Designing a minibinder against a Chryseobacterium DUF4468 protein

The target was a DUF4468 domain-containing protein from Chryseobacterium, possibly a single domain of it.

Target sequence: MRFILLVFFLLAHFCFSQEQEIIKILNGEIQKEGRYQKNNPEYFPGEKFELVDRFVIRDSILTVNVIQVDSITFEQTEEYWAQTDLKLLSVVVKRKNENNNTYYIEKQEVALSKIKRIIKDINIIFETEPDEVKVITIDEDGNKKLITRDLFFLYLSSEKHNEYLAETIIDYFKKAGYDIEKGDWYD

Its site spanned strands and neighbouring loops, mixing hydrophobic and charged side chains. The binder was a 66-residue, three-helix miniprotein.

Starting binder sequence: SLEEIVDRQEKRLDEYERKFGDDPGLQAAIDELRYYLDQARREGKLAIQEFAEDLAELRRAARASQ

Predicted complex (target, then binder):
């Protein structure tokens, strides 16, 4: 009977691996892009980035404990609880503001369940429902700005004729339980 | 090269115009994007993320018109 428990344990680990295959592909591609841009210093300045934190997937359920630390226990706990168990994709890069020649940190965050399509408009992009991509920027003075939009940029623009990536990513999303479509592919 | 990118985007806007040019609002949005591509040629730079956001708005409006 110990073999049955081992088999269930292995199956549970296998199910978690599907989401990890998504970030494995994305992280492989962004590392390749980073090497390309380093080796090509005249690459489009507006597309240049420095990777600060790689693509990761994390669980959205962590907000309740922060409210309890604020010394109001039951009433704020009822008002501040996660309604859903969301898997959040995020990435953090450093980019240059070409208008004033300063640098800023940019974090993008999106729930996997809110991604509708993978497209390419020079950059490979996840399109979402309206306002489902949270974008936080931090300038050199430490000022934070939060916006929302419906585009999650993958920072992948240099490789041409790479529509095969869309098919691979769609397949891994589907295996993880998410249906996304391929949209227009413009190098 | 920037010129190759601008040329590809002009061809994409040609397709949008063929499909949606009968709608004056969509035609105006197409014309605005062409103007920005012309400026990109003259200035030698294009803010690609901002252009992609504007193009996404055109795609949404075009889908809603169907």
């Amino acid at each position: 009977m110990r073999f049955i428990l081992l088999v269930f344990f292995l199956l549970a680990h296998f199910c978690f691996s599907q989401e990890q295959e998504i970030i494995k592909i994305l992280n492989g591609e962004i590392q390749k892009e980073g090497r390309y841009q380093k080796n090509n210093p005249e690459y489009f300045p507006g597309e240049k980035f420095e990777l600060v934190d790689r693509f990761v997937i994390r669980d959205s359920i962590l907000t309740v404990n922060v409210i309890q630390v604020d010394s109001i226990t039951f009433e704020q706990t009822e008002e501040y609880w996660a309604q859903t168990d969301l898997k959040l994709l995020s990435v953090v890069v450093k980019r240059k503001n070409e208008n004033n020649n300063t640098y800023y940190i940019e974090k993008q965050e999106v729930a996997l369940s809110k991604i509708k399509r993978i497209i390419k408009d020079i950059n490979i992009i996840f399109e979402t429902e309206p306002d489902e991509v949270k974008v936080i920027t931090i300038d050199e003075d430490g000022n934070k700005k939060l916006i929302t939009r419906d585009l999650f940029f993958l920072y992948l623009s240099s490789e041409k004729h790479n529509e095969y990536l869309a098919e691979t990513i769609i397949d891994y999303f589907k295996k993880a339980g998410y249906d996304i479509e391929k949209g227009d592919w413009y190098d | 090269s920037l010129e190759e990118i601008v040329d590809r985007q002009e061809k994409r806007l040609d397709e949008y115009e063929r499909k949606f040019g009968d709608d004056p609002g969509l035609q105006a949005a197409i014309d605005e994007l062409r103007y920005y591509l012309d400026q990109a040629r003259r200035e030698g730079k294009l803010a690609i993320q901002e252009f992609a956001e504007d193009l996404a708005e055109l795609r949404r409006a075009a889908r809603a018109s169907q």

Every structure and binding outcome described here was computed, not measured. Initially, the binder's first helix lay against target Phe44, Ile122 and Tyr186, while its third covered Leu151 and Phe153. Both helices also formed salt bridges with the target. Each mutant was built from, and compared with, the best design so far, called the working design.

1. For K45Y, the computation gave tighter binding. Binder Lys45, in a loop, had no stable contact, whereas tyrosine rested against target Phe44, Gly46 and Glu98. Binder Leu46 also reached Phe44, although Ile5 lost it. The ring probably gave the loop a broad packing surface that a flexible lysine lacked. The substitution was kept.

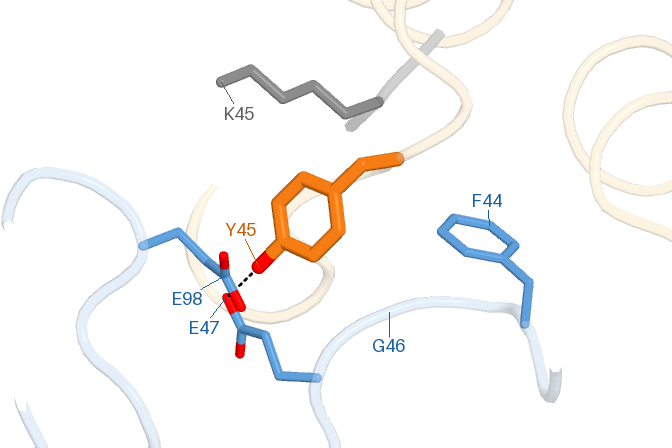
K45Y beside target Phe44, Gly46, Glu47 and Glu98, with the old side chain gray, the new one orange and target residues blue. The close-ups each come from a single predicted structure, whose polar contacts are dashed; some don't hold up in repeat predictions, and the text doesn't count them.

2. Q49E was a predicted loss for binding. In helix 3, binder Gln49 had hydrogen-bonded to target Arg95 and lain against Phe153. Glutamate kept the packing and formed a salt bridge with Arg95, but put negative charge near target Glu106. A hydrogen bond from binder Glu15 to target Tyr186 also disappeared. In this background, repulsion may have outweighed the new bridge.

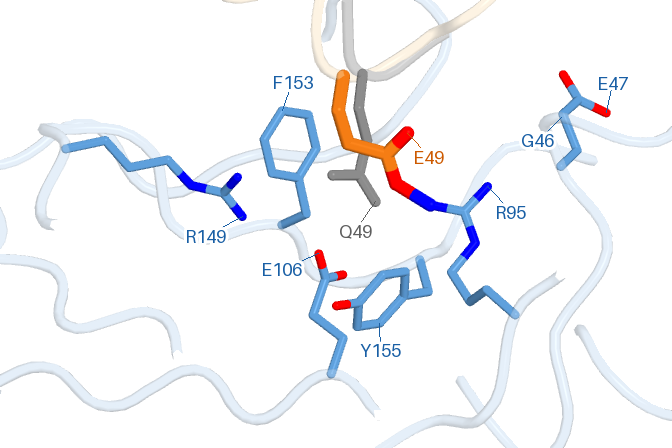
Q49E with target Arg95, Glu106, Arg149 and Phe153.

3. Given A56Y, the mutant was expected to fall far short of the working design. Binder Ala56, in helix 3, had sat against target Leu151; with tyrosine, no reliable binding arrangement emerged. The ring may have been too bulky for the helix as it then sat.

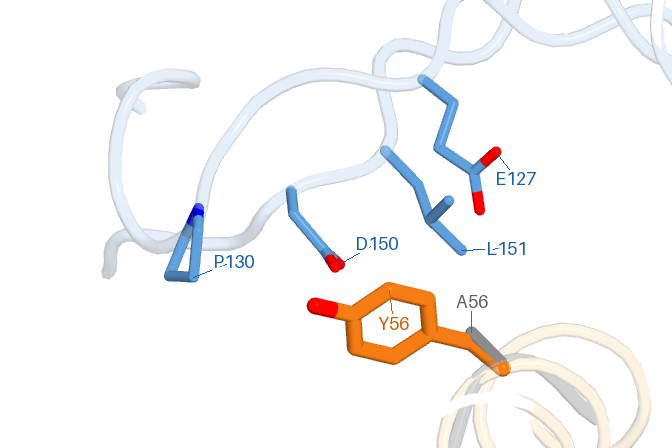
A56Y overlaid on the earlier design's pose, near target Glu127, Asp150 and Leu151.

4. The binder received L2E, and predicted binding declined. Both side chains at this position, near the start of helix 1, touched target Phe44. A carboxylate is costly to strip of water, so it probably suited that aromatic surface less well than leucine.

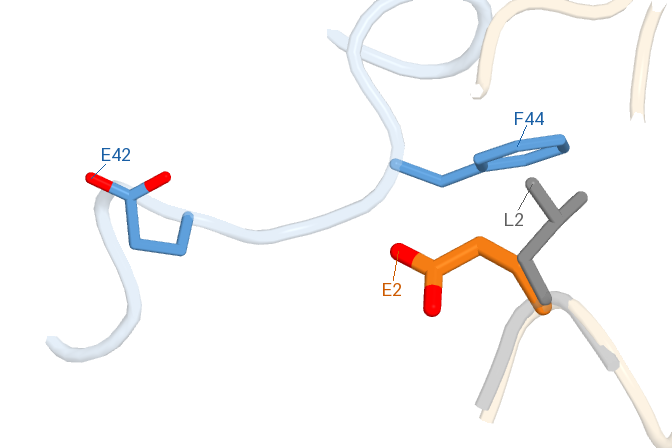
L2E beside target Glu42 and Phe44.

5. R12Q against the working design gave a large predicted advantage to the working design. Binder Arg12, in helix 1, had formed a salt bridge with target Asp121 and lain against Tyr186. With shorter, neutral glutamine, the binder could not be placed reliably, suggesting that arginine's charge and reach anchored this helix.

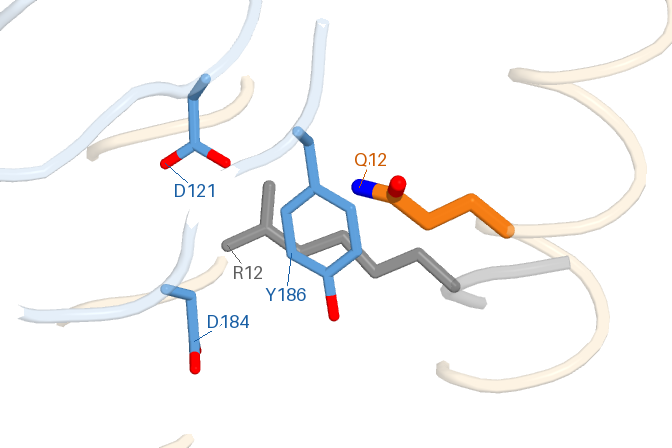
R12Q with target Asp121, Asp184 and Tyr186.

6. For Y45F, the prediction was weakened binding relative to the working design. Binder Tyr45 had covered target Phe44, Gly46 and Glu98, while phenylalanine met Glu47 and Glu98. Binder Leu2 and Leu46 also lost Phe44, and Glu15 lost its bond to target Tyr186. The hydroxyl may have helped position the ring, although no hydrogen bond from it to the target was seen at this stage.

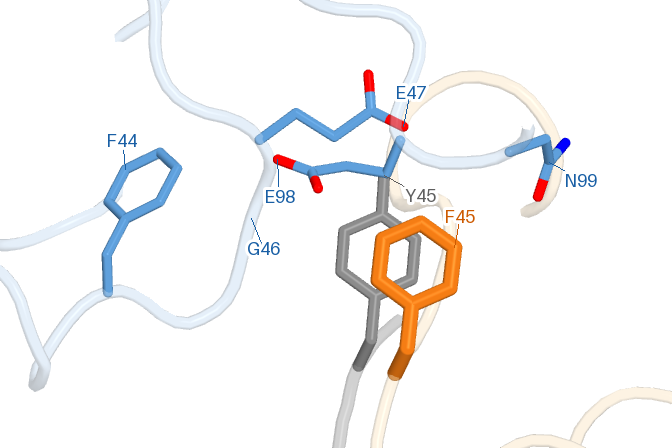
Y45F with target Phe44, Gly46, Glu47 and Glu98.

7. For Q49F, the computation gave much weaker binding, with no dependable model of the complex. Phenylalanine could not reproduce the hydrogen bond from binder Gln49 to target Arg95. Despite nearby Phe153, this charged patch of the target seemed ill suited to a bulky, nonpolar ring.

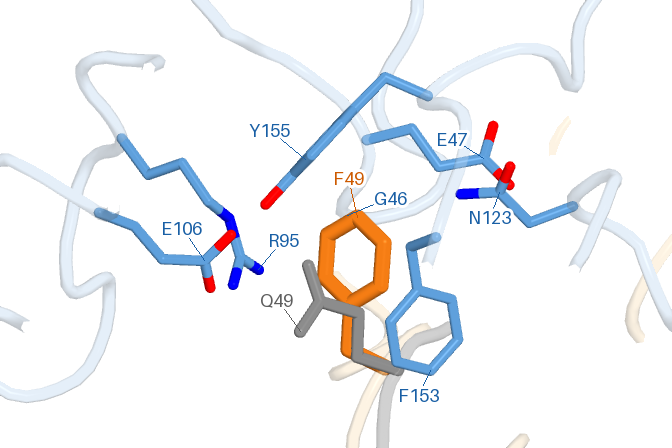
Q49F with target Arg95, Glu106 and Phe153.

8. L46H was a large predicted loss for binding. Binder Leu46, in the loop, had leaned on target Phe44, and the histidine mutant found no convincing fit. A flat, polar ring was probably a poor replacement for leucine's branched hydrocarbon.

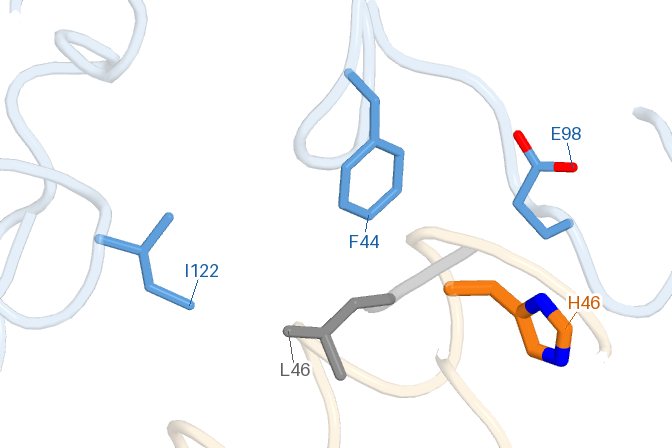
L46H overlaid on the earlier design's pose, near target Phe44, Glu98 and Ile122.

9. Given L46Y, the mutant was expected to bind less well than the working design. Tyrosine kept leucine's contact with target Phe44 and added Ile122. Elsewhere, binder Arg8 reached target Tyr186, Ala52 met Asp121, and Gln9 exchanged packing on Ile122 for a hydrogen bond to Asp121. However, binder Arg59 lost its salt bridge to Asp121, and Glu15 its bond to Tyr186. The larger ring may have shifted the binder at a net cost.

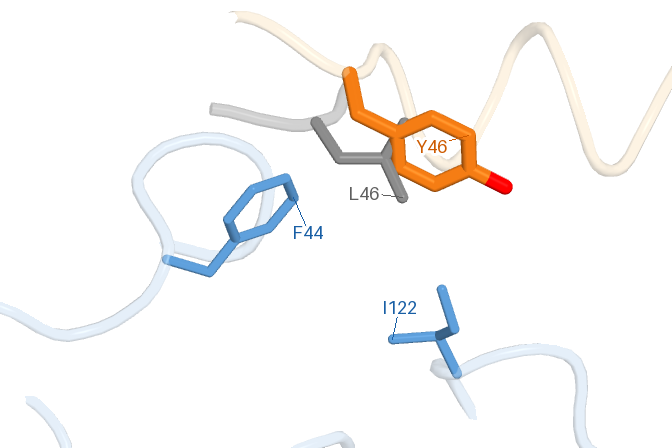
L46Y beside target Phe44 and Ile122.

10. The binder received A47Q, Q49E, A52L and E53Q together, and predicted binding improved. In the loop, Gln47 grazed target Asn99, where alanine had made no lasting contact. In helix 3, Glu49 now bridged to both target Arg95 and Arg149, still lying against Phe153 and near Glu106. Leu52 extended alanine's contact with Phe153 to Asp121 and Ile122. Gln53 gave up glutamate's salt bridge to Arg149, instead packing against Arg149 and Asp150 and hydrogen-bonding to the Asp150 backbone. Binder Tyr45 also gained a hydrogen bond to Asn99. Neutralizing position 53 may have freed Arg149 for Glu49, which had been unfavorable alone, while leucine filled more space. No single substitution could be credited, and all were carried forward.

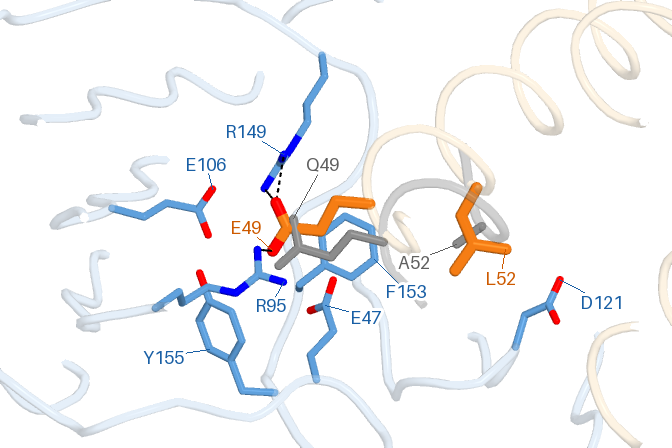
Q49E and A52L with target Arg95, Glu106, Asp121, Arg149 and Phe153.

11. L2Q against the working design gave the predicted advantage to the working design. Binder Leu2 showed no persistent contact in this comparison, and glutamine only brushed target Phe44. The contacts did not explain the decline, although it echoed that of the other polar replacement, L2E.

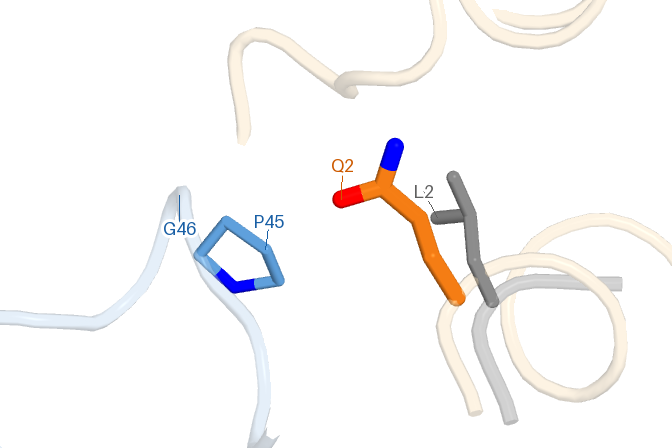
L2Q near target Pro45 and Gly46.

12. For A56Y, now in the updated background, the prediction was improved binding. Binder Ala56 had only skimmed target Leu151. Tyrosine nestled against Ile119, Asp121, Glu127 and Leu151 and hydrogen-bonded to Asp121, while binder Gln9 lost its own bond to that residue. Binder Gln53 traded packing on target Asp150 for a further hydrogen bond to it, and Arg59 gained a salt bridge to Asp184. The substitutions of mutant 10 had perhaps reseated helix 3, making room for a ring that had fared badly in mutant 3. Tyr56 was kept.

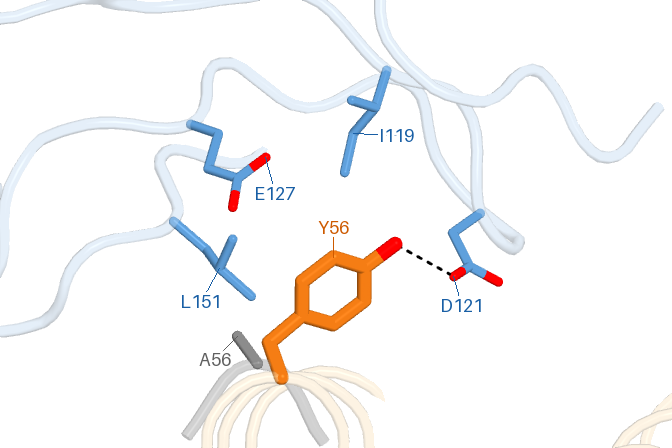
A56Y with target Ile119, Asp121, Glu127 and Leu151.

13. For E32Q, the computation gave essentially unaltered binding. Neither side chain at this helix 2 position engaged the target, so its charge probably mattered little. The working design kept Glu32.

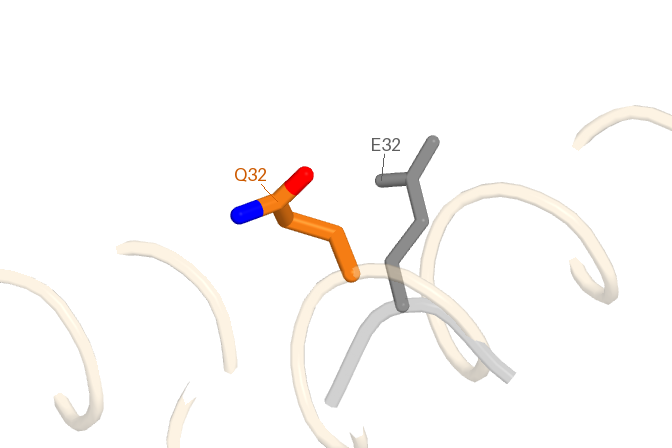
E32Q, with no target residue close enough to be drawn.

14. S65A was predicted to be roughly binding-neutral. At the end of helix 3, neither serine nor alanine held any contact with the target, leaving little to gain or lose. Ser65 stayed.

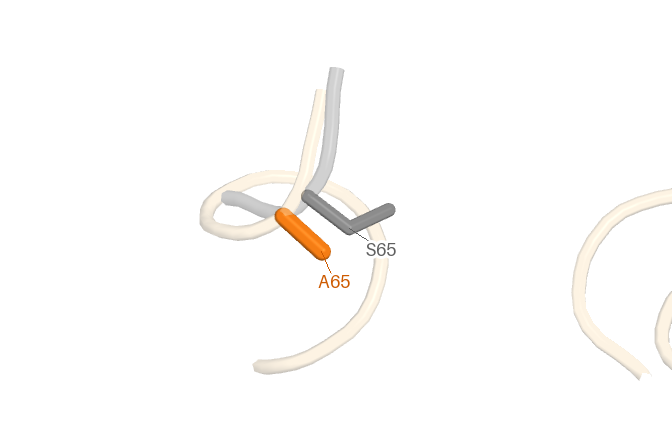
S65A, with no target residue within drawing range.

15. Given Q47A, the mutant was expected to roughly equal the working design. The faint contact between binder Gln47 and target Asn99 vanished, as did that between binder Ile48 and target Gly46. This reversal suggested that Gln47 had contributed little to mutant 10's gain, though it remained in the working design.

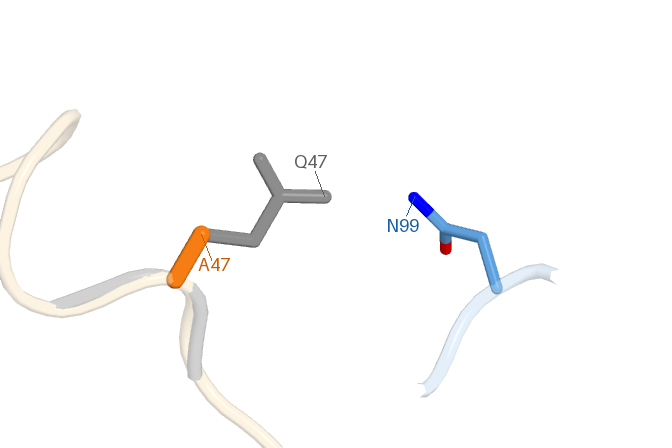
Q47A near target Asn99.

16. The binder received I5L, and predicted binding stayed about the same. In helix 1, leucine kept isoleucine's contact with target Ile122 and added Phe44, while binder Arg12 slipped off target Tyr186. Either branched hydrophobic side chain apparently suited this spot, and Ile5 was retained.

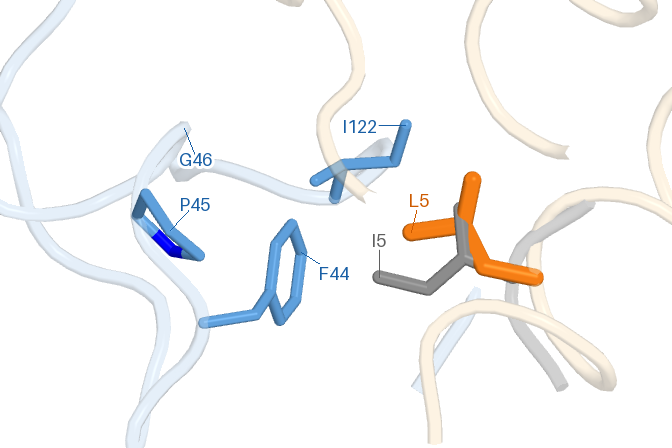
I5L with target Phe44, Pro45, Gly46 and Ile122.

17. L2F, I48L, E49K and L52R together, against the working design, gave a large predicted advantage to the working design. No trustworthy complex was obtained. Binder Leu2 had touched target Phe44, and Ile48 had fitted against Phe44, Gly46, Glu47 and Ile122. Lys49 would have brought positive charge to the partners of Glu49, target Arg95 and Arg149. Arg52 would have put a charge where leucine had packed against Asp121, Ile122 and Phe153. These charge changes were plausible causes, but none of the substitutions was tested alone.

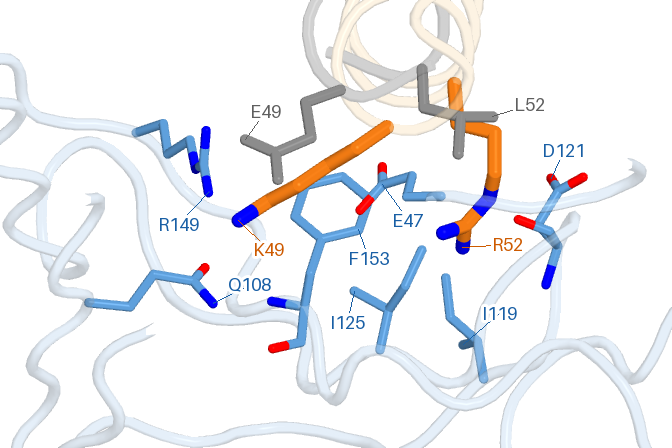
E49K and L52R overlaid on the earlier design's pose, near target Asp121, Arg149 and Phe153.

The best design overall was mutant 12, carrying K45Y, A47Q, Q49E, A52L, E53Q and A56Y. It was predicted to bind far better than the starting design, with a confidently modelled interface.

Final binder sequence: SLEEIVDRQEKRLDEYERKFGDDPGLQAAIDELRYYLDQARREGYLQIEEFLQDLYELRRAARASQ

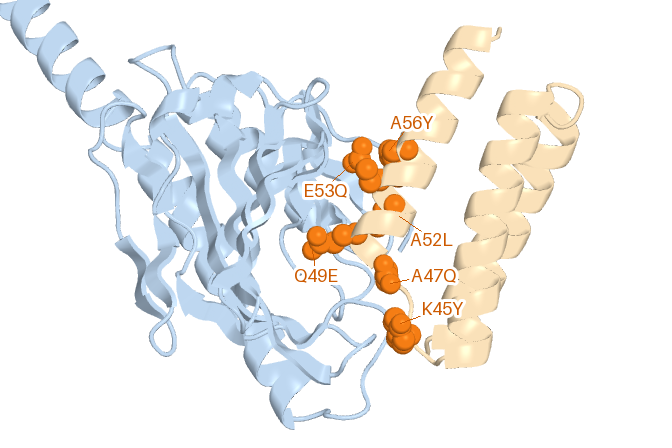
The final complex, with the target pale blue, the binder pale orange and side chains that differ from the start as orange spheres.

The predictions favored branched hydrophobic side chains around target Phe44 and Ile122: binder Leu2, Leu46, and isoleucine or leucine at position 5. Ile48 also packed there, though it was never varied alone. They favored Tyr45 beside target Glu98 and Asn99, and Arg12 reaching Asp121 and Tyr186. In helix 3, they favored Glu49 facing Arg95 and Arg149, Leu52 against Ile122 and Phe153, and Gln53 bonding to Asp150, taken as a set. With that set present, they favored Tyr56 against Ile119, Asp121 and Leu151. Binder Arg59 and Arg60, both untested, paired with target Asp184 and Asp150, while positions 32, 47 and 65 tolerated the changes tried.

The predictions disfavored polar residues at binder position 2, glutamine at 12, phenylalanine at 45 or 49, histidine or tyrosine at 46, and the combination that put positive charges at 49 and 52. They also disfavored Glu49 or Tyr56 without the accompanying helix 3 substitutions.